Client: Which surface of the target does the binder cover?

Consultant: The target is an L,D-TPase catalytic domain-containing protein from a Methylocystaceae bacterium. The minibinder lies along an exposed strand, the loop after it and neighboring hydrophobic patches. All structures and effects on binding here are computational predictions, not measurements.

Client: The target sequence is: MIVMSGVSEAGDYDFFDFGEFSGYGHAAKIIINARSRRLTYISGSGKRVTYHIAVPKHGKEWSGTTHVIGKYIRPDWSPPADVAADHPRLPNIIPGGSPRNPMGARAITLGVGNVAIHGTTAKMRGSIGTAASYGCIRMRNEDVIDLFNRVDVGTPVEMIN

The starting binder is: FGIVIDFELKDARLRIRTRSGEIASVRVLDMVVDSEDPLAVVVFRVESPSNRFFARARVDKRTRRIRLLEVPGVGELTLRDLVRILEEAAR

Computed backbone of the complex, before any changes:
Amino acid sequence: MIVMSGVSEAGDYDFFDFGEFSGYGHAAKIIINARSRRLTYISGSGKRVTYHIAVPKHGKEWSGTTHVIGKYIRPDWSPPADVAADHPRLPNIIPGGSPRNPMGARAITLGVGNVAIHGTTAKMRGSIGTAASYGCIRMRNEDVIDLFNRVDVGTPVEMIN
Amino acid sequence: FGIVIDFELKDARLRIRTRSGEIASVRVLDMVVDSEDPLAVVVFRVESPSNRFFARARVDKRTRRIRLLEVPGVGELTLRDLVRILEEAAR
């Protein structure tokens, strides 16, 4: 049998199949605990990393299961209607990378209710550990960067209140 | 949440026909969009009855064309090279 380096024969799953680019079976998952204000990432191998977060304020809570649908580096931001109503002087678009952009360094979008896990501005960093958001989950920028590098599209997310 | 989405693959479904007529399916596994990069990064699982592997594409946000394609363990390749790999795997 002749096997080319870096390219396996048809039917050989071992090298290309599962390990490095998507979780097998019990793929990684994210658990968000709103009471403790912690987000835990659990890898496919069971390794855990826990982060401090800000959670939705009273009246904006959500619960249940969803999944990651998108990953954005320095996304542009446009205030949603309820934020714009509360803050009418906000510009229509704040460019990604701006120190005024409320998404901060990264955004991880979820498949429910226009919710994301995202970073902060310098001013918003003080809200970590509180119930302050309109539905999204805030993380320190260094923490959301670390989480971003761990998760894939489709990673399950459960919010526990 | 107010994120301005400048690239999205909601309905991007690819069927790849081999010379044997076999259809390989493509599932998006990851997508990373950087507002400062004209290229989005998309990771696919490419799956046929006989083989399954991952590919990473750098995709022009405006034209939706693949500018660079790579397979872990193989390196950079053309779309034609990927089709050839799928044809060989189908045998």
């Amino acid at each position: 049998m002749i096997v080319m380096s870096g390219v396996s024969e048809a039917g050989d799953y071992d090298f290309f199949d599962f390990g490095e680019f998507s979780g097998y079976g019990h793929a990684a998952k994210i658990i968000i605990n709103a009471r403790s204000r912690r987000l835990t990432y659990i890898s496919g191998s069971g390794k855990r990393v826990t982060y401090h977060i800000a959670v939705p304020k009273h009246g904006k809570e959500w619960s249940g299961t969803t999944h990651v649908i998108g990953k954005y580096i320095r996304p542009d931001w446009s205030p949603p209607a309820d934020v714009a109503a509360d803050h009418p002087r906000l510009p229509n678009i704040i460019p990604g990378g701006s120190p005024r952009n409320p998404m901060g360094a990264r955004a991880i979008t979820l498949g429910v209710g226009n919710v994301a896990i995202h970073g902060t501005t310098a001013k918003m960093r003080g809200s970590i550990g509180t119930a302050a958001s309109y539905g999204c989950i805030r993380m320190r920028n260094e923490d959301v960067i670390d989480l971003f590098n761990r998760v894939d599209v489709g990673t399950p997310v459960e919010m526990i209140n | 949440f107010g994120i301005v989405i400048d690239f999205e693959l909601k309905d991007a479904r690819l069927r790849i026909r081999t010379r044997s007529g076999e259809i390989a399916s493509v599932r998006v596994l990851d997508m990373v969009v950087d507002s400062e990069d004209p290229l989005a990064v998309v990771v696919f699982r490419v799956e046929s009855p006989s083989n399954r592997f991952f590919a990473r594409a750098r995709v022009d946000k405006r034209t939706r064309r693949i500018r660079l394609l790579e397979v872990p363990g193989v390196g950079e390749l053309t779309l034609r090279d990927l089709v050839r790999i799928l044809e060989e795997a189908a045998r």

The first trial changes the binder by Ile3Tyr + Gly73Tyr. How does it fare?

Consultant: It ranks far worse than the start, with no reliable pose. Ile3, in the N-terminal loop, nestles against target Tyr72, Pro75, Met103 and Ala107, while strand residue Gly73 has no lasting contact. Either tyrosine may be too bulky.

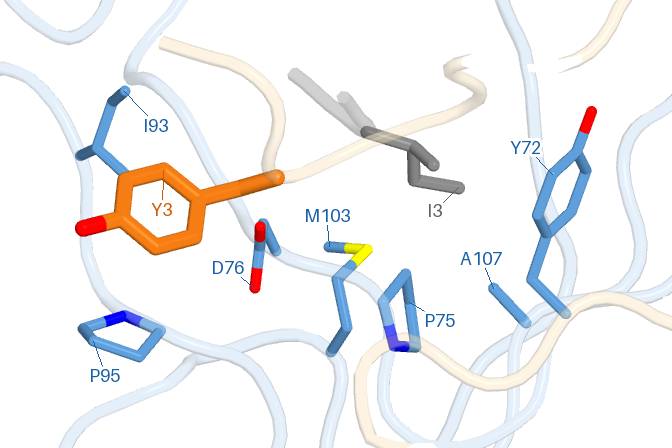
Ile3Tyr near target Tyr72, Pro75, Met103 and Ala107, with the old side chain gray, the new orange and target residues blue. Dashes in these pictures mark polar contacts in a single prediction; a bond that most other predictions lack is treated as absent in the text.

Client: What about Asp34Pro + Glu36Lys?

Consultant: That is a large predicted loss, and the pose becomes uncertain. Both acids, in the second strand and following loop, form salt bridges with target Arg74. Lysine probably repels it, and proline may distort the strand.

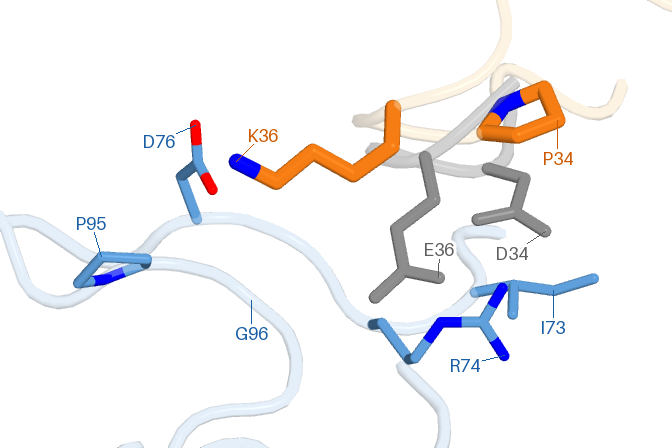
Asp34Pro + Glu36Lys near target Ile73 and Arg74.

Client: And Val4Ala + Glu88Ile?

Consultant: Computed binding goes down sharply, leaving no dependable pose. Loop residue Val4 rests on target Asp76 and Trp77, which alanine would cover less well. Helical Glu88 has no regular contact, but its change could also contribute.

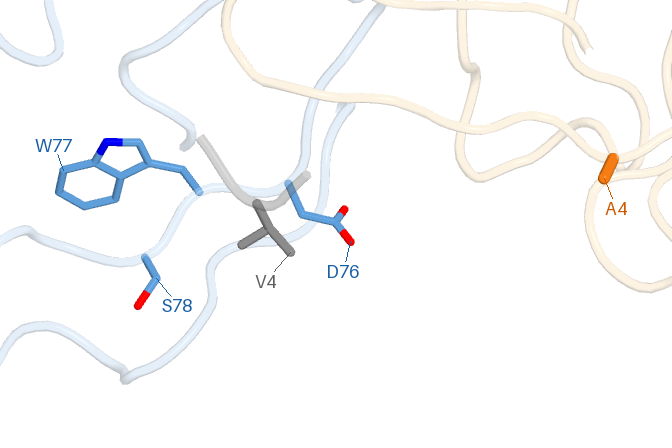
Val4Ala near target Asp76, Trp77 and Ser78.

Client: What does Glu76Arg do?

Consultant: It ranks lower, without a trustworthy pose. This binder loop position has no stable hold on the target, so contacts offer no explanation.

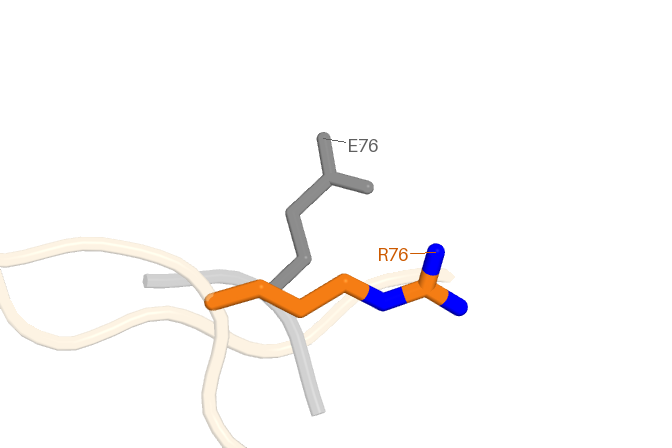
Glu76Arg, with no target residue close enough to draw.

Client: How about Ile5Leu + Ala12Leu?

Consultant: This pair of loop changes is expected to enhance affinity and becomes the current lead. Ile5 only grazes target Tyr72, whereas leucine packs against it, perhaps a better fit for the ring. Position 12 still makes no consistent contact. The pose also shifts, bringing binder Asp30 against target Asp152, so the credit is uncertain.

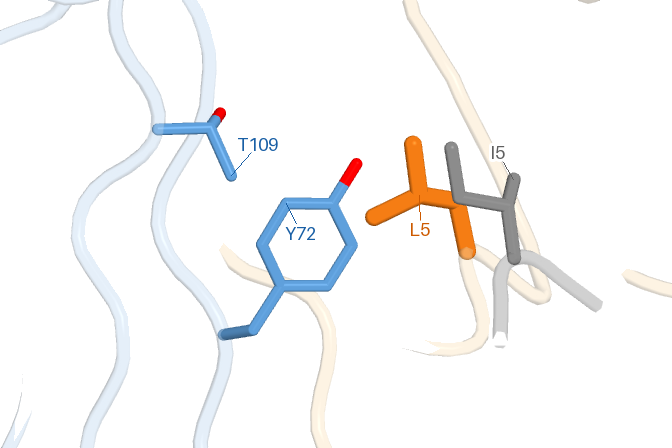
Ile5Leu near target Tyr72 and Thr109.

Client: What comes of Arg56Ile + Glu76Lys?

Consultant: It ranks level with the current lead, which stays. Neither strand position 56 nor loop position 76 engages the target before or after. The binder shifts, and its Val32 slips off target Lys71.

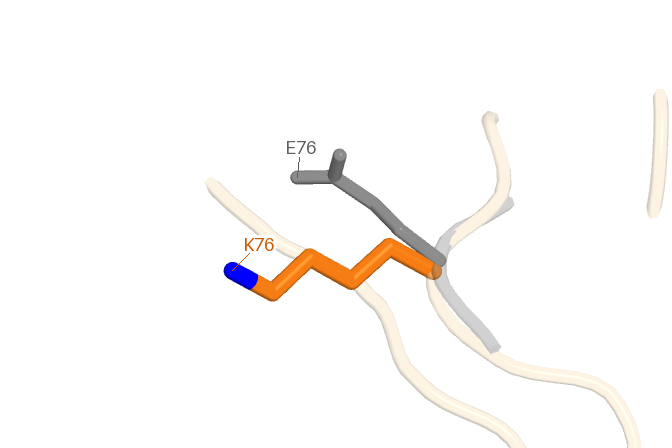
Glu76Lys, with no target residue within drawing range.

Client: And Val74Phe?

Consultant: Computed binding is about unchanged, so it is not kept. Val74, in the fifth strand, touches target Met4. Phenylalanine loses that contact as the pose moves, suggesting it matters little.

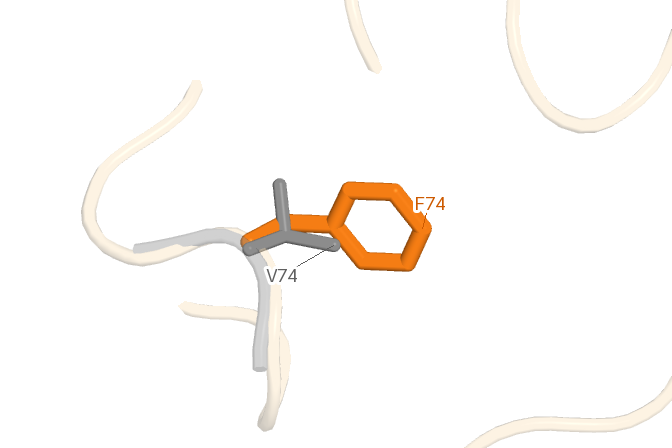
Val74Phe, shown without nearby target residues.

Client: What happens with Phe1Met + Ile3Phe?

Consultant: There is no clear predicted gain or loss, and the current lead stands. Binder Phe1 covers target Thr109, Asn114, Val115, Ala116 and Cys136. In the shifted pose, Phe3 leaves target Pro75 and takes over much of that patch, while Met1 meets target Met103, His118 and Cys136. One ring seems to stand in for the other.

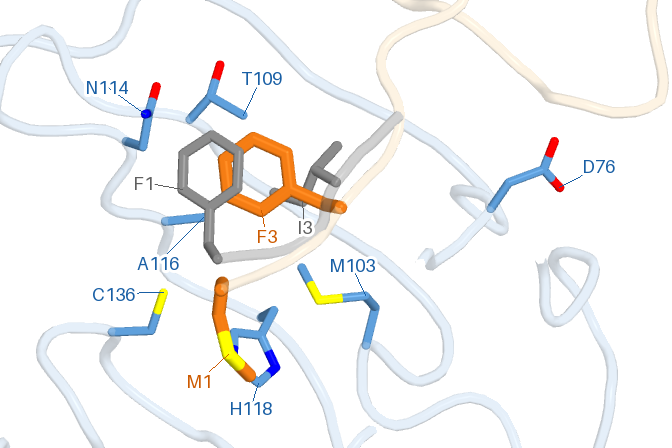
Phe1Met + Ile3Phe near target Met103, Thr109, Asn114, Ala116, His118 and Cys136.

Client: What about Val71Ile?

Consultant: It ranks about the same and is set aside. This fifth-strand valine also leans on target Met4, and isoleucine gives up the contact in a shifted pose, apparently at little cost.

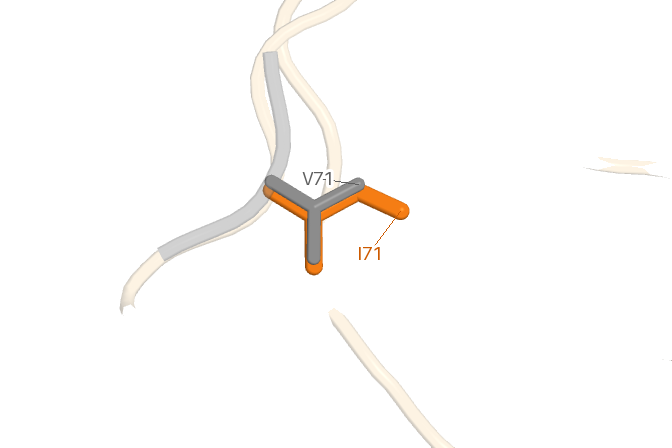
Val71Ile, with no target residue near enough to show.

Client: How does Asp6Glu + Pro72Gly compare?

Consultant: It ranks far higher and becomes the current lead. Loop residue Asp6 brushes target Tyr72, while Glu6 sits near the like-charged target Asp76, hardly an obvious benefit. In the fifth strand, Pro72 skims target Phe18, and glycine lightly meets target Phe16, Phe18 and Phe21. The binder resettles: its Leu12 packs against target Ile69 and Val153, and its Val28 against Val153, though its Asp30 loses a hydrogen bond there. Removing proline may allow that hydrophobic fit, but neither change is tested alone.

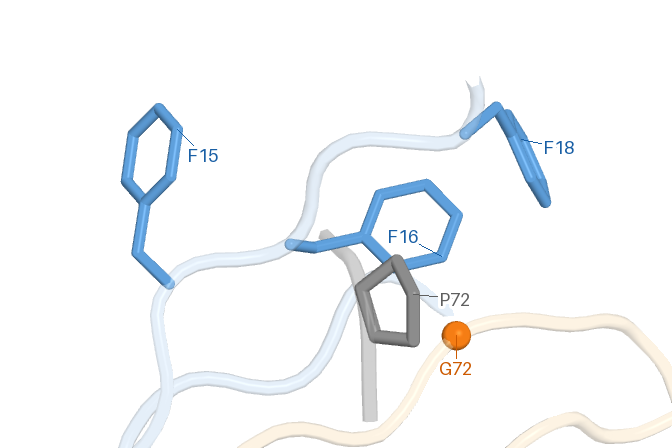
Pro72Gly near target Phe15, Phe16 and Phe18.

Client: And Phe1Met + Leu29Phe?

Consultant: These are expected to reduce affinity. Met1 keeps most of the ring's contacts, trading target Cys136 for Ala116 and adding a backbone bond to target Asn114. In the second strand, Phe29 retains leucine's packing with target Tyr24 and backbone bond to target Val153. Such similar contacts leave the drop unexplained.

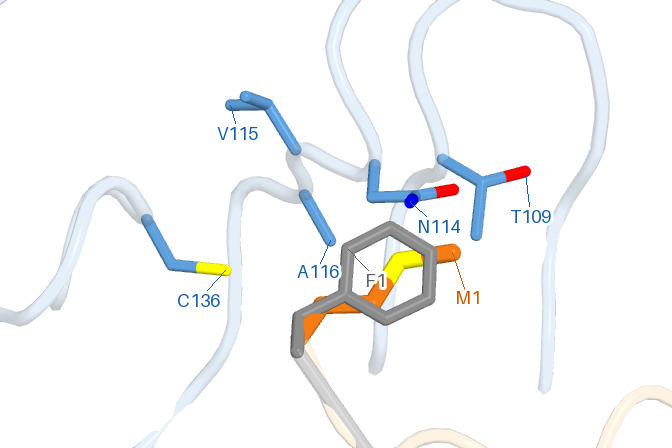
Phe1Met near target Thr109, Asn114, Val115, Ala116 and Cys136.

Client: What about Leu29Phe + Asp34Ala?

Consultant: The design ranks much lower, and no reliable pose emerges. Alanine cannot reproduce the salt bridge from Asp34 to target Arg74, and offers less surface to target Ile73. That is a plausible cause, though Phe29 is shared with the previous losing pair.

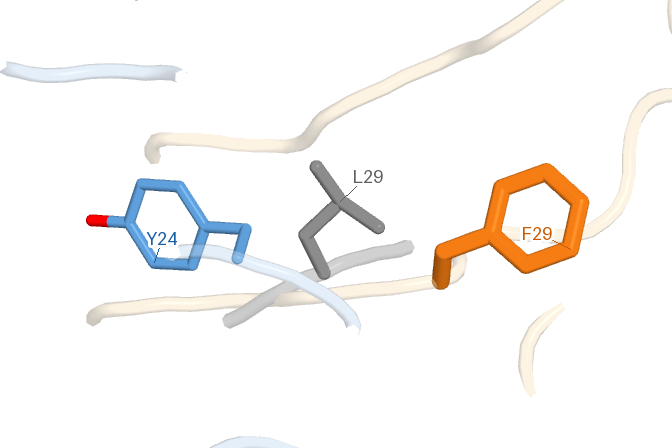
Leu29Phe near target Tyr24.

Client: What follows from Asp30Lys + Ala55Leu?

Consultant: A large predicted loss. Asp30, in the second strand, pairs with target Lys71. Lysine bridges to target Asp152 instead, but puts a positive charge beside Lys71. In the fourth strand, Leu55 loses alanine's faint contact with target Phe21. The pose shifts and the packing by binder Leu12 and Val28 disappears, which may outweigh the new bridge.

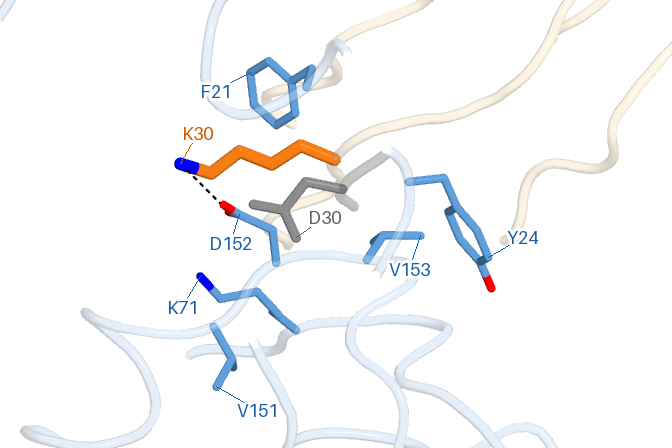
Asp30Lys near target Tyr24, Lys71, Asp152 and Val153.

Client: And Glu36Ala + Leu69Ile?

Consultant: Computed binding goes down steeply. Ala36 hardly reaches target Arg74, so the salt bridge is gone. In the fifth strand, Ile69 loses leucine's backbone bond to target Asp14 and only brushes target Met4. Binder Arg56 also loses a hydrogen bond to target Tyr24. The missing charge pair is a likely contributor.

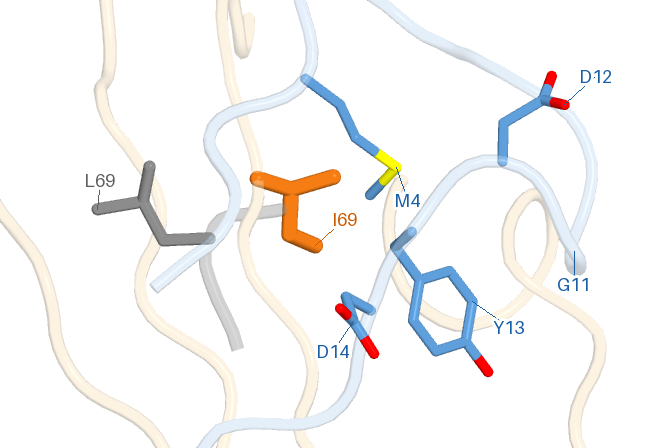
Leu69Ile near target Met4, Tyr13 and Asp14.

Client: What does Glu76Arg do in the current lead?

Consultant: Here it ranks better and is carried forward. Glutamate has no lasting contact, while arginine just reaches target Gly11, and binder Arg56 loses its bond to target Tyr24. Nearby acids such as target Asp12 might favor a positive charge, but no salt bridge appears. The same change ranks lower in the starting design, so its value seems to depend on the surrounding sequence and pose.

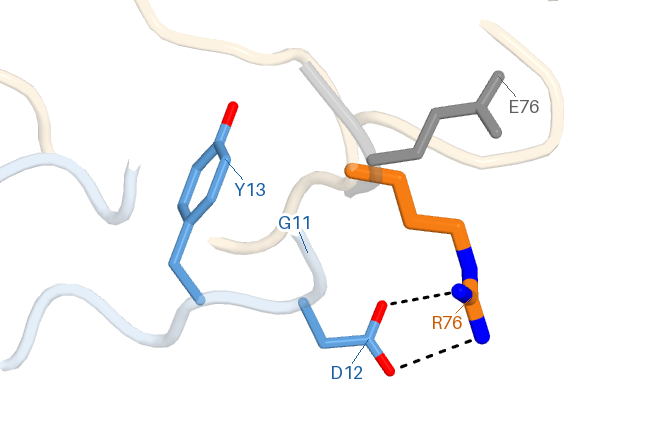
Glu76Arg near target Gly11, Asp12 and Tyr13.

Client: How about Leu69Val + Leu82Arg?

Consultant: The ranking barely moves, so the current lead stays. Position 69 swaps glancing contacts with target Val3 and Met4 for others just along the chain, and helical position 82 remains unengaged. Binder Phe54 gains target Phe15 as binder Phe1 loses target Ala116, perhaps an even exchange.

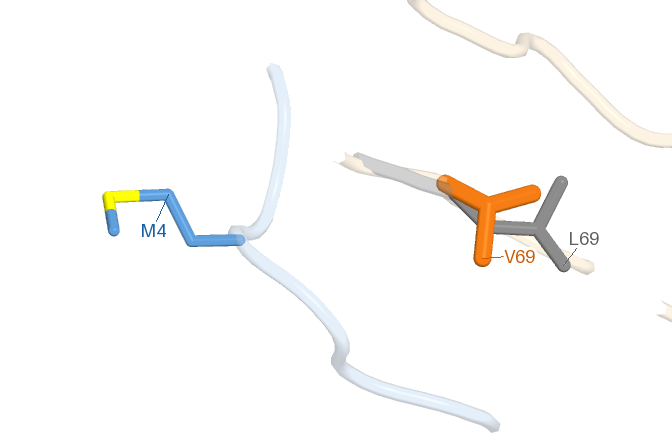
Leu69Val near target Met4.

Client: And Glu36Tyr + Leu82Tyr?

Consultant: They are expected to reduce affinity greatly. Tyr36 lies against target Arg74 but cannot form a salt bridge, and Tyr82 makes no lasting contact. As the pose shifts, binder Phe1, Val28 and Met31 lose packing with target Thr109, Val153 and Tyr72, respectively. A ring appears to be a poor substitute for the acid.

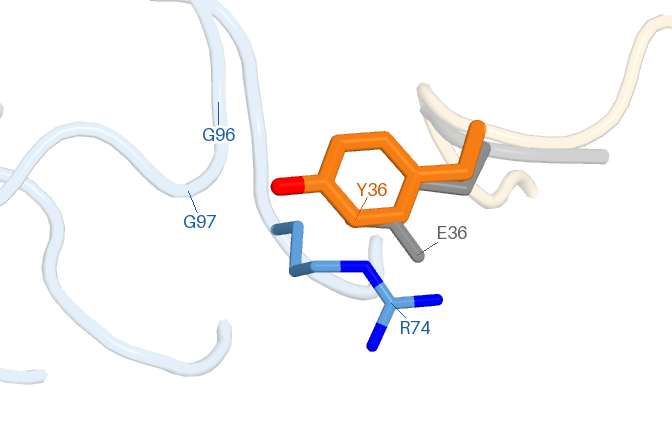
Glu36Tyr near target Arg74, Gly96 and Gly97.

Client: What about Ser35Thr?

Consultant: It ranks far worse, with no dependable pose. Ser35, in the loop just past the second strand, hydrogen-bonds to the backbone of target Ile73 and Arg74. Threonine keeps a hydroxyl, but its extra methyl probably crowds the site or disturbs the local backbone.

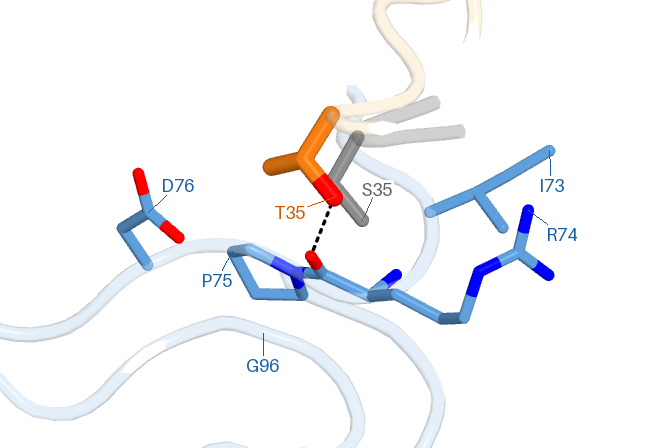
Ser35Thr near target Ile73, Arg74 and Pro75.

Client: Which design is best overall?

Consultant: The one carrying Ile5Leu + Asp6Glu + Ala12Leu + Pro72Gly + Glu76Arg, which ranks far better than the start and has a confidently predicted interface.

Its sequence is: FGIVLEFELKDLRLRIRTRSGEIASVRVLDMVVDSEDPLAVVVFRVESPSNRFFARARVDKRTRRIRLLEVGGVGRLTLRDLVRILEEAAR

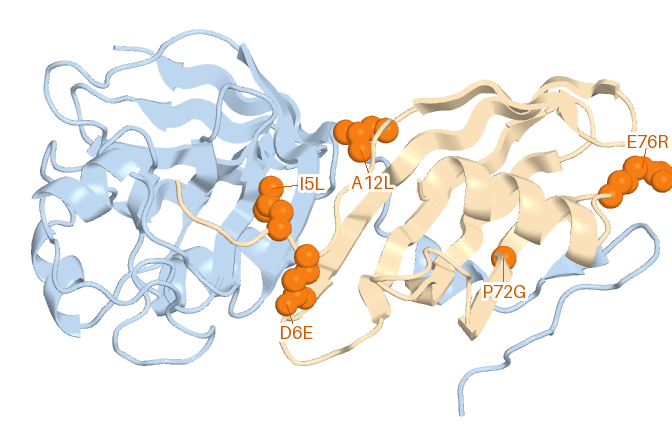
The final complex, with the target pale blue, the binder pale orange and side chains that differ from the start as orange spheres.

Client: So what does this target want from a binder?

Consultant: The predictions favor backbone pairing between binder residues 31 to 35 and target Lys71 and Ile73, supported by complementary charges: binder Asp30 for target Lys71, and binder Asp34 and Glu36 for target Arg74. Between those two acids, position 35 favors a small serine.

They also favor hydrophobic side chains around that strand. Binder Phe1 covers the patch around target Val115, binder Ile3 meets target Pro75 and Met103, binder Val4 meets target Trp77, and binder Leu5 meets target Tyr72. Binder Leu12 and Val28 cover target Val153, and binder Phe54 lies against target Phe18 and Phe21. Glycine at binder position 72 and arginine at 76 suit this design, for less certain reasons.

The clearest things to avoid are threonine at binder position 35 and losing the acids at 30, 34 or 36. Tyrosine at 3, alanine at 4 and phenylalanine at 29 are also suspect. Apart from the threonine, each of those warnings rests on paired changes.